# Fitting a nanobody to a Clostridium PilZ domain-containing protein

A glutamate lies on a strand of the target, a charged residue amid largely hydrophobic neighbours. The target is a PilZ domain-containing protein from Clostridium, and the binder is a nanobody. All structures and binding changes here are computed predictions, not observations.

Target sequence: MKKSDYSNLSNRDSMFPKERRIRRRRKYDEQIKIVSRNIDKVDIEVTGVDISIYGIGFISDSNFEKDDILEMLFYYESITIPAIIEVTHSNLYDDGFFTGGKFIGMQNLYREILREFLDK

Starting nanobody: EVQLLESGGGEVQPGGSLRLSCAASGFTISDYAISWYRQAPGKQREWVSVIFILGLTFYAESVKGRFTISRDNAKNTLYLQMSSLRAEDTAVYYCAKEGYGSERGPTYWGQGTLVTVKP

The predicted pose of the binder on its target:
Amino acid sequence: MKKSDYSNLSNRDSMFPKERRIRRRRKYDEQIKIVSRNIDKVDIEVTGVDISIYGIGFISDSNFEKDDILEMLFYYESITIPAIIEVTHSNLYDDGFFTGGKFIGMQNLYREILREFLDK
Amino acid sequence: EVQLLESGGGEVQPGGSLRLSCAASGFTISDYAISWYRQAPGKQREWVSVIFILGLTFYAESVKGRFTISRDNAKNTLYLQMSSLRAEDTAVYYCAKEGYGSERGPTYWGQGTLVTVKP
């Protein structure tokens, strides 16, 4: 896939049409499994920091780069959610990296589950 | 050894439907992102659709709403259901095991299957 094909993966506008209120970012310290990076298969586990309807932040030993496309599994209360994010930033943080990313792919069912978590 | 074998191509009228298959061997298709590409005569090969490891699917804008990618993990087989076919969909269609980033392209390719949409 070309880098321009990654821009066609975005459902970012579809993520917003049902959102009429600003949603809070929540503490999210669960483990996250990253299964692909820029379409290449990887096996990286990272620790969440925060999450919103728009994106997720995590810490890791691995460095990520802005615009990386990550396929990940994250979960809360035994619900496992597949998602694709686009990395917005990755910076040194203590002995590792803090990475933030925005959701660009998620099935509608899982998007609703995430919204329910954030309303609690 | 890794093999990808496309089938299901043929001639079809505009507005018609075809289902392409890609039988994979030598690897498990659910462990990788797998894509369809196509190449029309005299053009560069272009990306059509992808299914990611976790089952999320994406499409090129030109085929969105008309084509559906899927896989059957038990058969180790990828599918492309094509509907509302147009003359511009005429191409050799390839399945591909994706690999390193946009600059390197897919790791392995199939031999292709020809789809011809009659004018």

That glutamate, E71, hydrogen-bonds to the backbone of the binder's CDR2 loop, while CDR1 reaches target K41 and CDR3 meets target M1, I39 and D40. Each round mutates the incumbent, the best nanobody so far.

## CDR2 and its neighbours

Problem 1. The mutations are L to R at position 54 in CDR2 and G to Y at position 99 in CDR3. L54 nestles among target V35, E71, M72, L73 and P82; G99 grazes target I39 and D40. Is this a gain or a loss for binding?

Solution. A large predicted loss, with no reliable pose. Arginine probably suits those mostly nonpolar surroundings poorly, though the tyrosine may also crowd its loop.

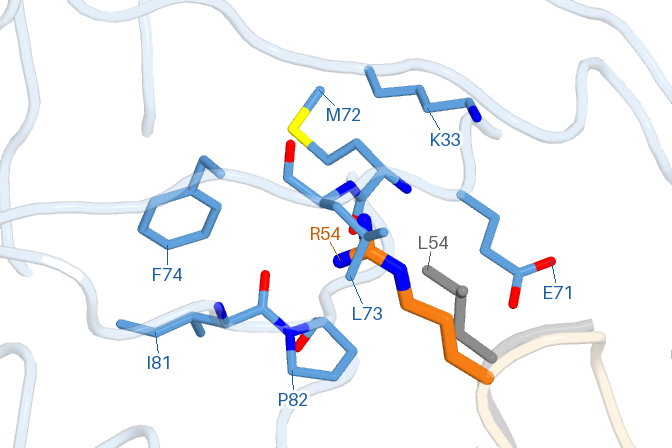
L to R at position 54, old side chain gray and new orange, with target residues including E71, L73 and P82 in blue. The close-ups each come from a single predicted structure, whose polar contacts are dashed; the text counts only contacts that most of the models share.

Problem 2. This round makes I to N at position 53 and L to T at position 54. I53 rests against target V35 and K41, and both old residues hydrogen-bond to target E71 through their backbones. Would this help or hurt?

Solution. It is predicted to hurt badly, leaving the nanobody's placement uncertain. Smaller, polar side chains may remove the packing that steadies those hydrogen bonds.

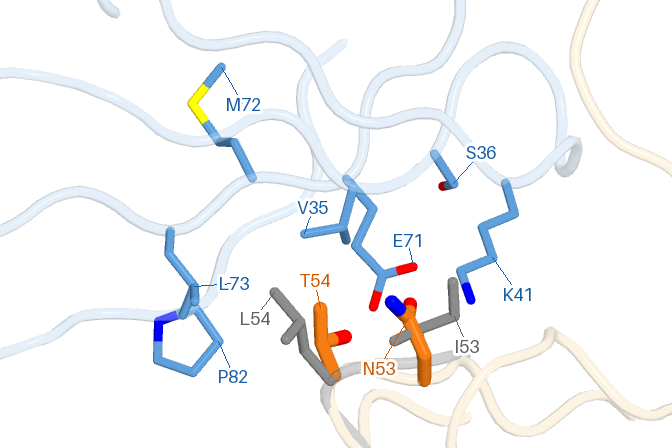
I to N at position 53 and L to T at position 54, beside target V35, K41 and E71.

Problem 3. Take V to H at position 50 in CDR2 and S to Q at position 102 in CDR3. V50 leans on target M1; S102 skims target M1, K2, K3 and Y6. How does the variant fare against the incumbent?

Solution. Far worse in the model, and no trustworthy complex emerges. Since valine has the firmer contact, the bulkier, more polar histidine is the likelier cause.

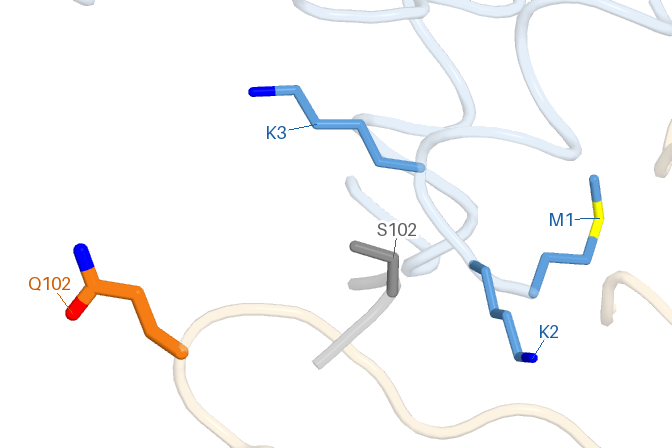
S to Q at position 102, near target M1, K2 and K3.

Problem 4. A to L at position 33 in CDR1 accompanies I to N at position 53. A33 touches target I39, and I53 target V35 and K41. Is the target held more firmly?

Solution. No, much less firmly, by prediction, and the pose is doubtful. The asparagine shared with round 2 could account for this, so leucine cannot be judged separately.

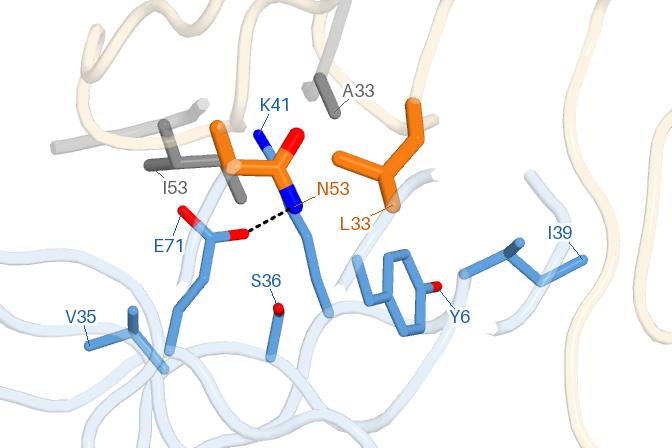
A to L at position 33 and I to N at position 53, with target V35, I39 and K41.

Problem 5. L to P at position 54 replaces the leucine against target L73 and P82. E to D at position 98 shortens a CDR3 residue that touches target M1 and I39 and hydrogen-bonds to M1's backbone. Does the complex tighten or loosen?

Solution. The modelled complex loosens sharply and has no settled arrangement. Proline lacks an amide hydrogen and restricts the loop, plausibly disrupting the backbone bond to target E71.

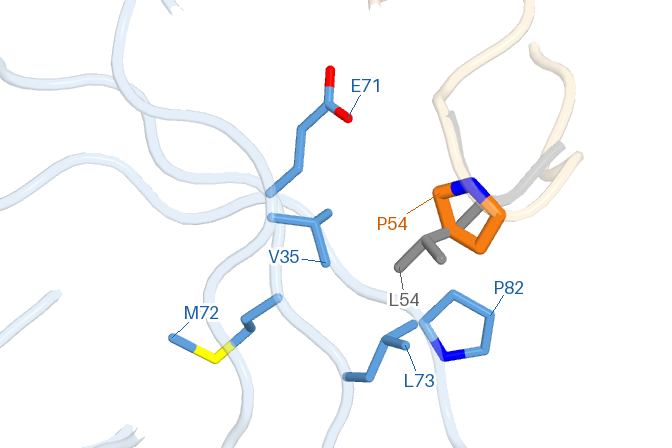
L to P at position 54, among target V35, E71, L73 and P82.

## Around target I84 and D40

Problem 6. Consider L to I at position 56 in CDR2 and P to R at position 106 in CDR3. L56 lies on target A83, I84, M106 and Q107; binder P106 has no lasting contact. Gain or loss?

Solution. A predicted gain, and both mutations enter the incumbent. I56 keeps target A83 and I84 but trades M106 and Q107 for P82 and G105, so its branching may fit the strands better. Binder R106 makes no stable contact, yet may reshape CDR3: binder R104 now touches and salt-bridges target D40, while Y100 exchanges its backbone bond to D40 for contact with target K41. Either mutation could be responsible.

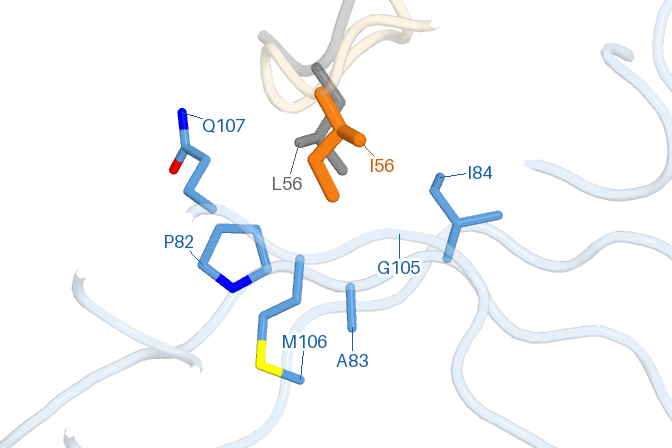
L to I at position 56, with target P82, I84, G105 and M106.

Problem 7. Next come F to M at position 58 in CDR2 and Y to V at position 100 in CDR3. F58 covers target L9, I84 and I104; Y100 meets target K41. Would they help or hurt?

Solution. Neither, really, in the prediction, so the incumbent stays. M58 reaches the same residues, suggesting that a long hydrophobic chain can replace the ring. V100 touches target D40, against which binder R104 stops packing.

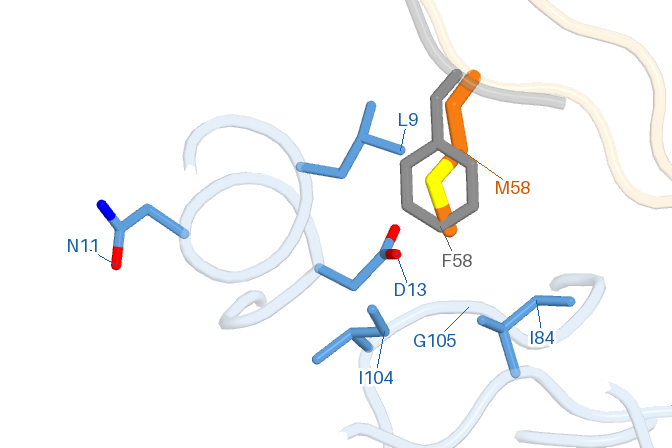
F to M at position 58, beside target L9, I84 and I104.

Problem 8. F to H at position 52 in CDR2 joins R to K at position 104 in CDR3. F52 contacts target I39, E71 and I84; R104 pairs with target D40. How does this variant fare?

Solution. About equally, as computed, and it is not kept. H52 retains target E71 and I84, loses I39 and hydrogen-bonds to Y6, while K104 leaves target D40. The new bond may offset the losses, or they may matter little.

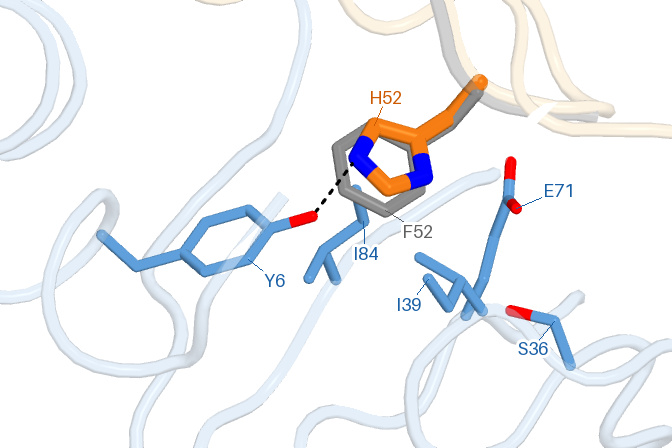
F to H at position 52, with target Y6, I39, E71 and I84.

Problem 9. The mutations are L to F at position 54 and I to V at position 56. L54 sits by target V35, M72 and L73; I56 spans target P82, A83, I84 and G105. Is the grip firmer?

Solution. No, the predicted grip is far weaker, without a credible pose. Both replacements are hydrophobic, so shape seems to matter: the ring may be too broad, or valine too short.

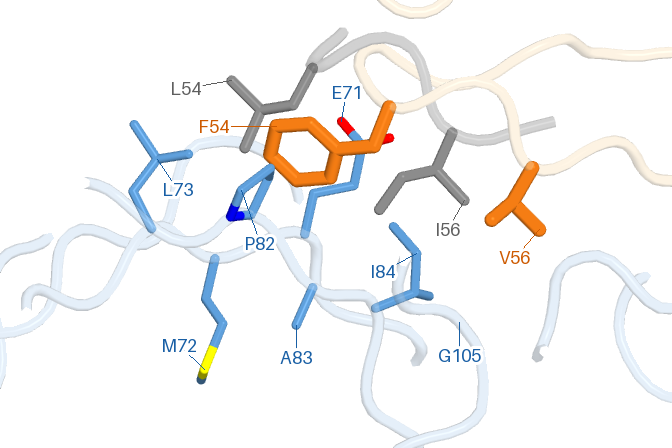
L to F at position 54 and I to V at position 56, near target L73, P82 and I84.

## Along target V35 to K41

Problem 10. Within CDR2, F to R at position 52 comes with T to Q at position 57. F52 presses on target I39, E71 and I84; T57 has no regular partner. Does the complex tighten or loosen?

Solution. It loosens greatly in the model. R52 salt-bridges target E71 and hydrogen-bonds to S36 and the N38 backbone, while Q57 brushes target N11. However, binder A33, I56 and F58 lose target I39, P82 and I104 respectively. The polar bonds probably cannot repay disturbed packing and the cost of stripping water from arginine.

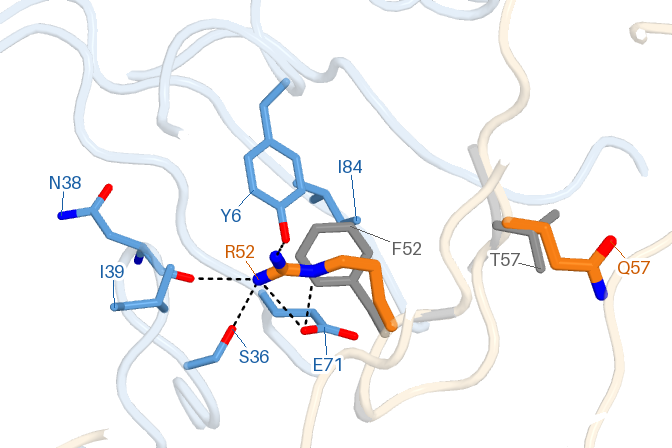
F to R at position 52 and T to Q at position 57, with target S36, N38 and E71.

Problem 11. Take F to N at position 52 and I to Y at position 53. F52 adjoins target I39, E71 and I84, and I53 target V35 and K41. Is this a gain or a loss?

Solution. A heavy computed loss, with no dependable placement. Asparagine gives up the ring's flat surface, and tyrosine may overfill the neighbouring space.

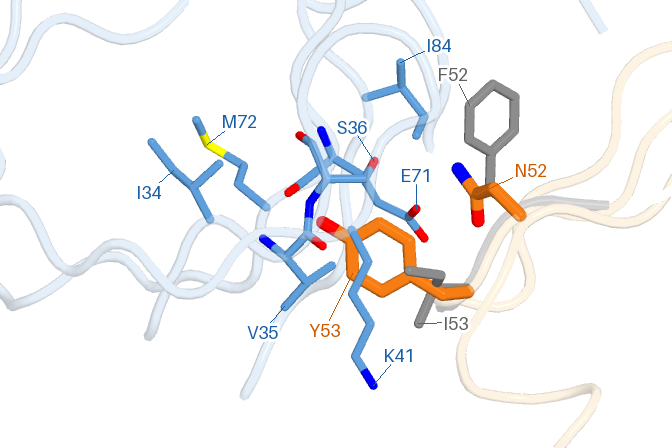
F to N at position 52 and I to Y at position 53, beside target V35, E71 and I84.

Problem 12. D to S at position 31 in CDR1 accompanies R to H at position 104. The old residues salt-bridge target K41 and D40 respectively. Would this help or hurt?

Solution. Neither, the model suggests, and the incumbent stands. S31 only grazes target K41, binder Y100 also loses that lysine, and H104 has no persistent contact. These salt bridges apparently add little, perhaps because water competes for the charges.

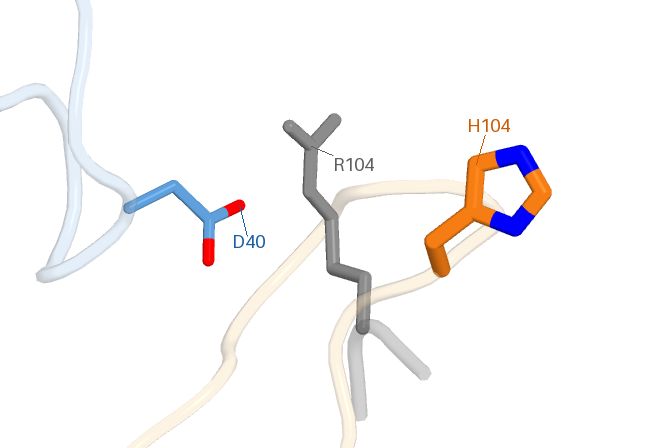
R to H at position 104, with target D40.

Problem 13. I to N at position 53 is paired with E to V at position 98. I53 touches target V35 and K41; E98 meets target I39 and bonds to M1's backbone. How does the variant compare?

Solution. It is predicted to fare far worse, its pose unresolved. Every variant carrying N53 falls steeply, which implicates asparagine without clearing its partners.

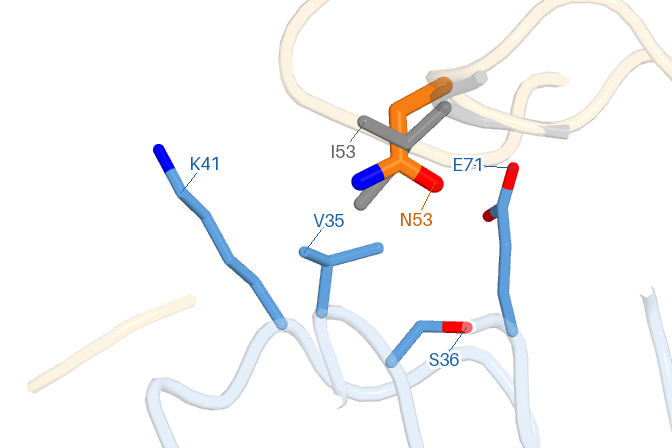
I to N at position 53, near target V35, S36, K41 and E71.

## The target's N-terminal stretch and adjoining surfaces

Problem 14. This round makes F to A at position 58 and R to V at position 104. F58 lies across target L9, I84 and I104; binder R104 engages target D40. Is the target bound more firmly?

Solution. No, predicted binding is much weaker, and no convincing complex forms. Other replacements of binder R104 are tolerated, so the likelier cause is alanine leaving the hydrophobic patch uncovered.

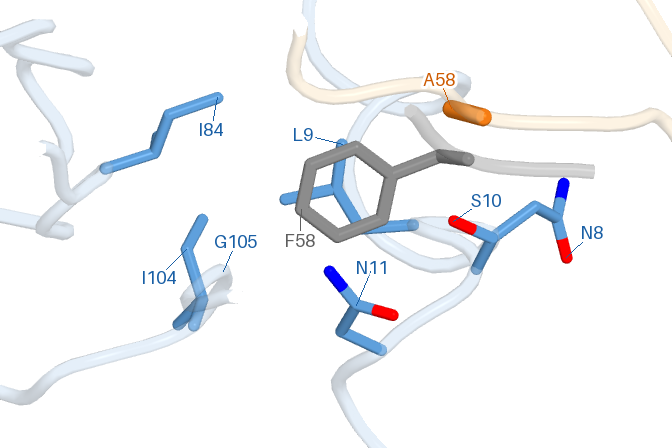
F to A at position 58, beside target L9, I84 and I104.

Problem 15. In CDR3, E to W at position 98 joins Y to T at position 100. E98 bonds to the backbone of target M1 and touches I39; Y100 rests on target K41. Does the complex tighten or loosen?

Solution. The modelled complex tightens greatly, and this variant becomes the incumbent. W98 lies against target M1, D5 and I39, and T100 also meets I39. Binder G101's backbone hydrogen-bonds to target D40, and binder R104 to the backbone of target N38, although binder A33 and W47 shed contacts. The broad indole may fill space that glutamate cannot, while threonine may let the loop settle closer; neither is tested alone.

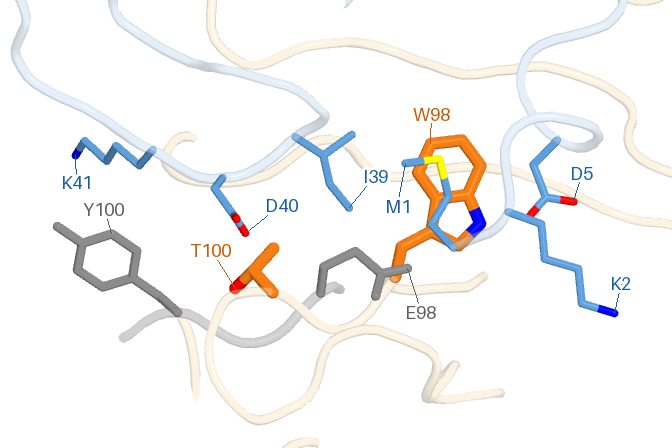
E to W at position 98 and Y to T at position 100, with target M1, D5, I39 and D40.

Problem 16. Consider W to V at position 98 and G to M at position 105, both in CDR3. W98 contacts target M1, D5 and I39; binder G105 just brushes M1. Gain or loss?

Solution. A large predicted loss. V98 keeps target M1 and I39 but misses D5, and M105 finds no stable partner. The recently gained contacts of binder T100, G101 and R104 vanish, suggesting that tryptophan's bulk, glycine's flexibility or both support the loop's shape.

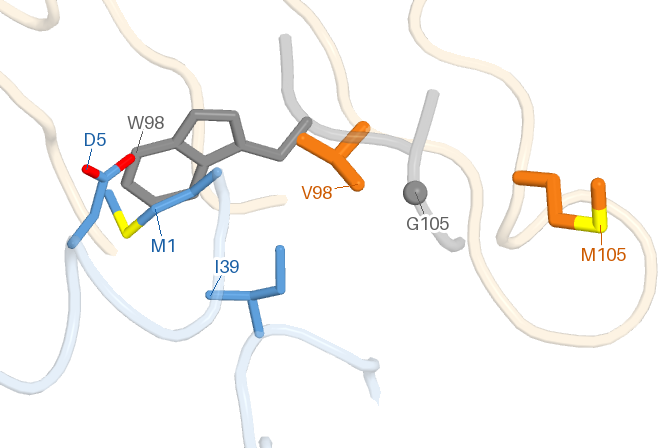
W to V at position 98 and G to M at position 105, with target M1, D5 and I39.

Problem 17. I to H at position 53 comes with T to W at position 100. I53 now lies against target K41 and E71, and T100 against target I39. Would this help or hurt?

Solution. It hurts severely in the model, which cannot place the binder reliably. Histidine may mimic isoleucine's nonpolar shape poorly, and tryptophan could crowd CDR3.

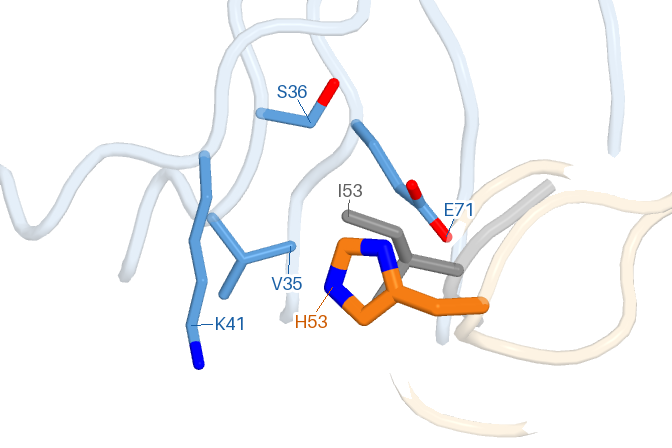
I to H at position 53, beside target V35, K41 and E71.

Problem 18. The mutations are F to D at position 52 and F to N at position 58. Both rings touch target L9 and I84, and F52 also meets target E71. How does the variant fare?

Solution. Far worse by prediction, with no clear docking position. Small polar groups probably forfeit the hydrophobic packing, and aspartate may repel target E71.

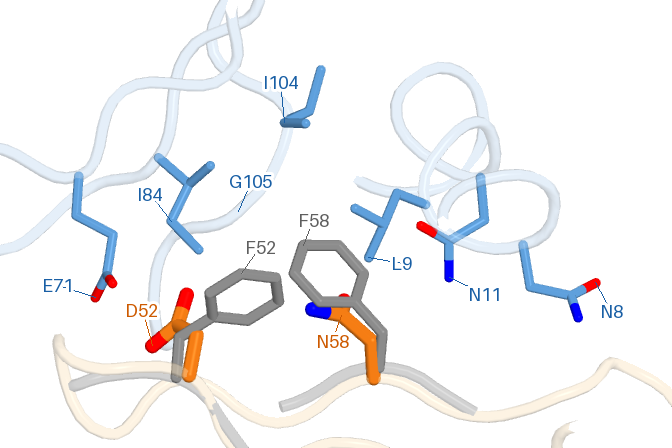
F to D at position 52 and F to N at position 58, with target L9, E71 and I84.

## What the target wants

The best design overall comes from round 15 and is predicted to bind far better than the start, with a confidently modelled interface. It carries L to I at position 56, E to W at position 98, Y to T at position 100 and P to R at position 106.

Final nanobody: EVQLLESGGGEVQPGGSLRLSCAASGFTISDYAISWYRQAPGKQREWVSVIFILGITFYAESVKGRFTISRDNAKNTLYLQMSSLRAEDTAVYYCAKWGTGSERGRTYWGQGTLVTVKP

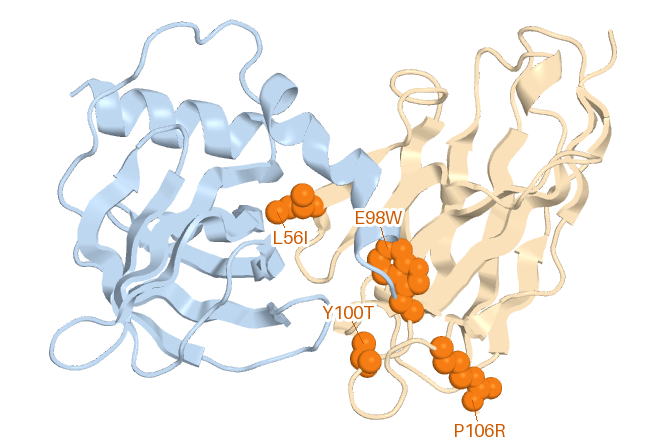
The whole final complex, target pale blue and binder pale orange, with side chains that differ from the start as orange spheres.

The predictions favor a hydrophobic CDR2 against the target's strands: I53 and L54, with their backbones bonded to target E71, and I56 over target P82 to I84. Position 52 appears to want a ring, phenylalanine or histidine, and position 58 a large nonpolar group, phenylalanine or methionine. In CDR3, they favor W98 together with T100 against target M1, D5 and I39. The salt bridges of binder D31 and R104 look dispensable where tested.

Because the mutations come in pairs, these preferences remain inferences. The predictions argue against polar or bulkier residues at 53 and 54, proline at 54, charged or small polar residues at 52, and small side chains at 58 or in place of W98.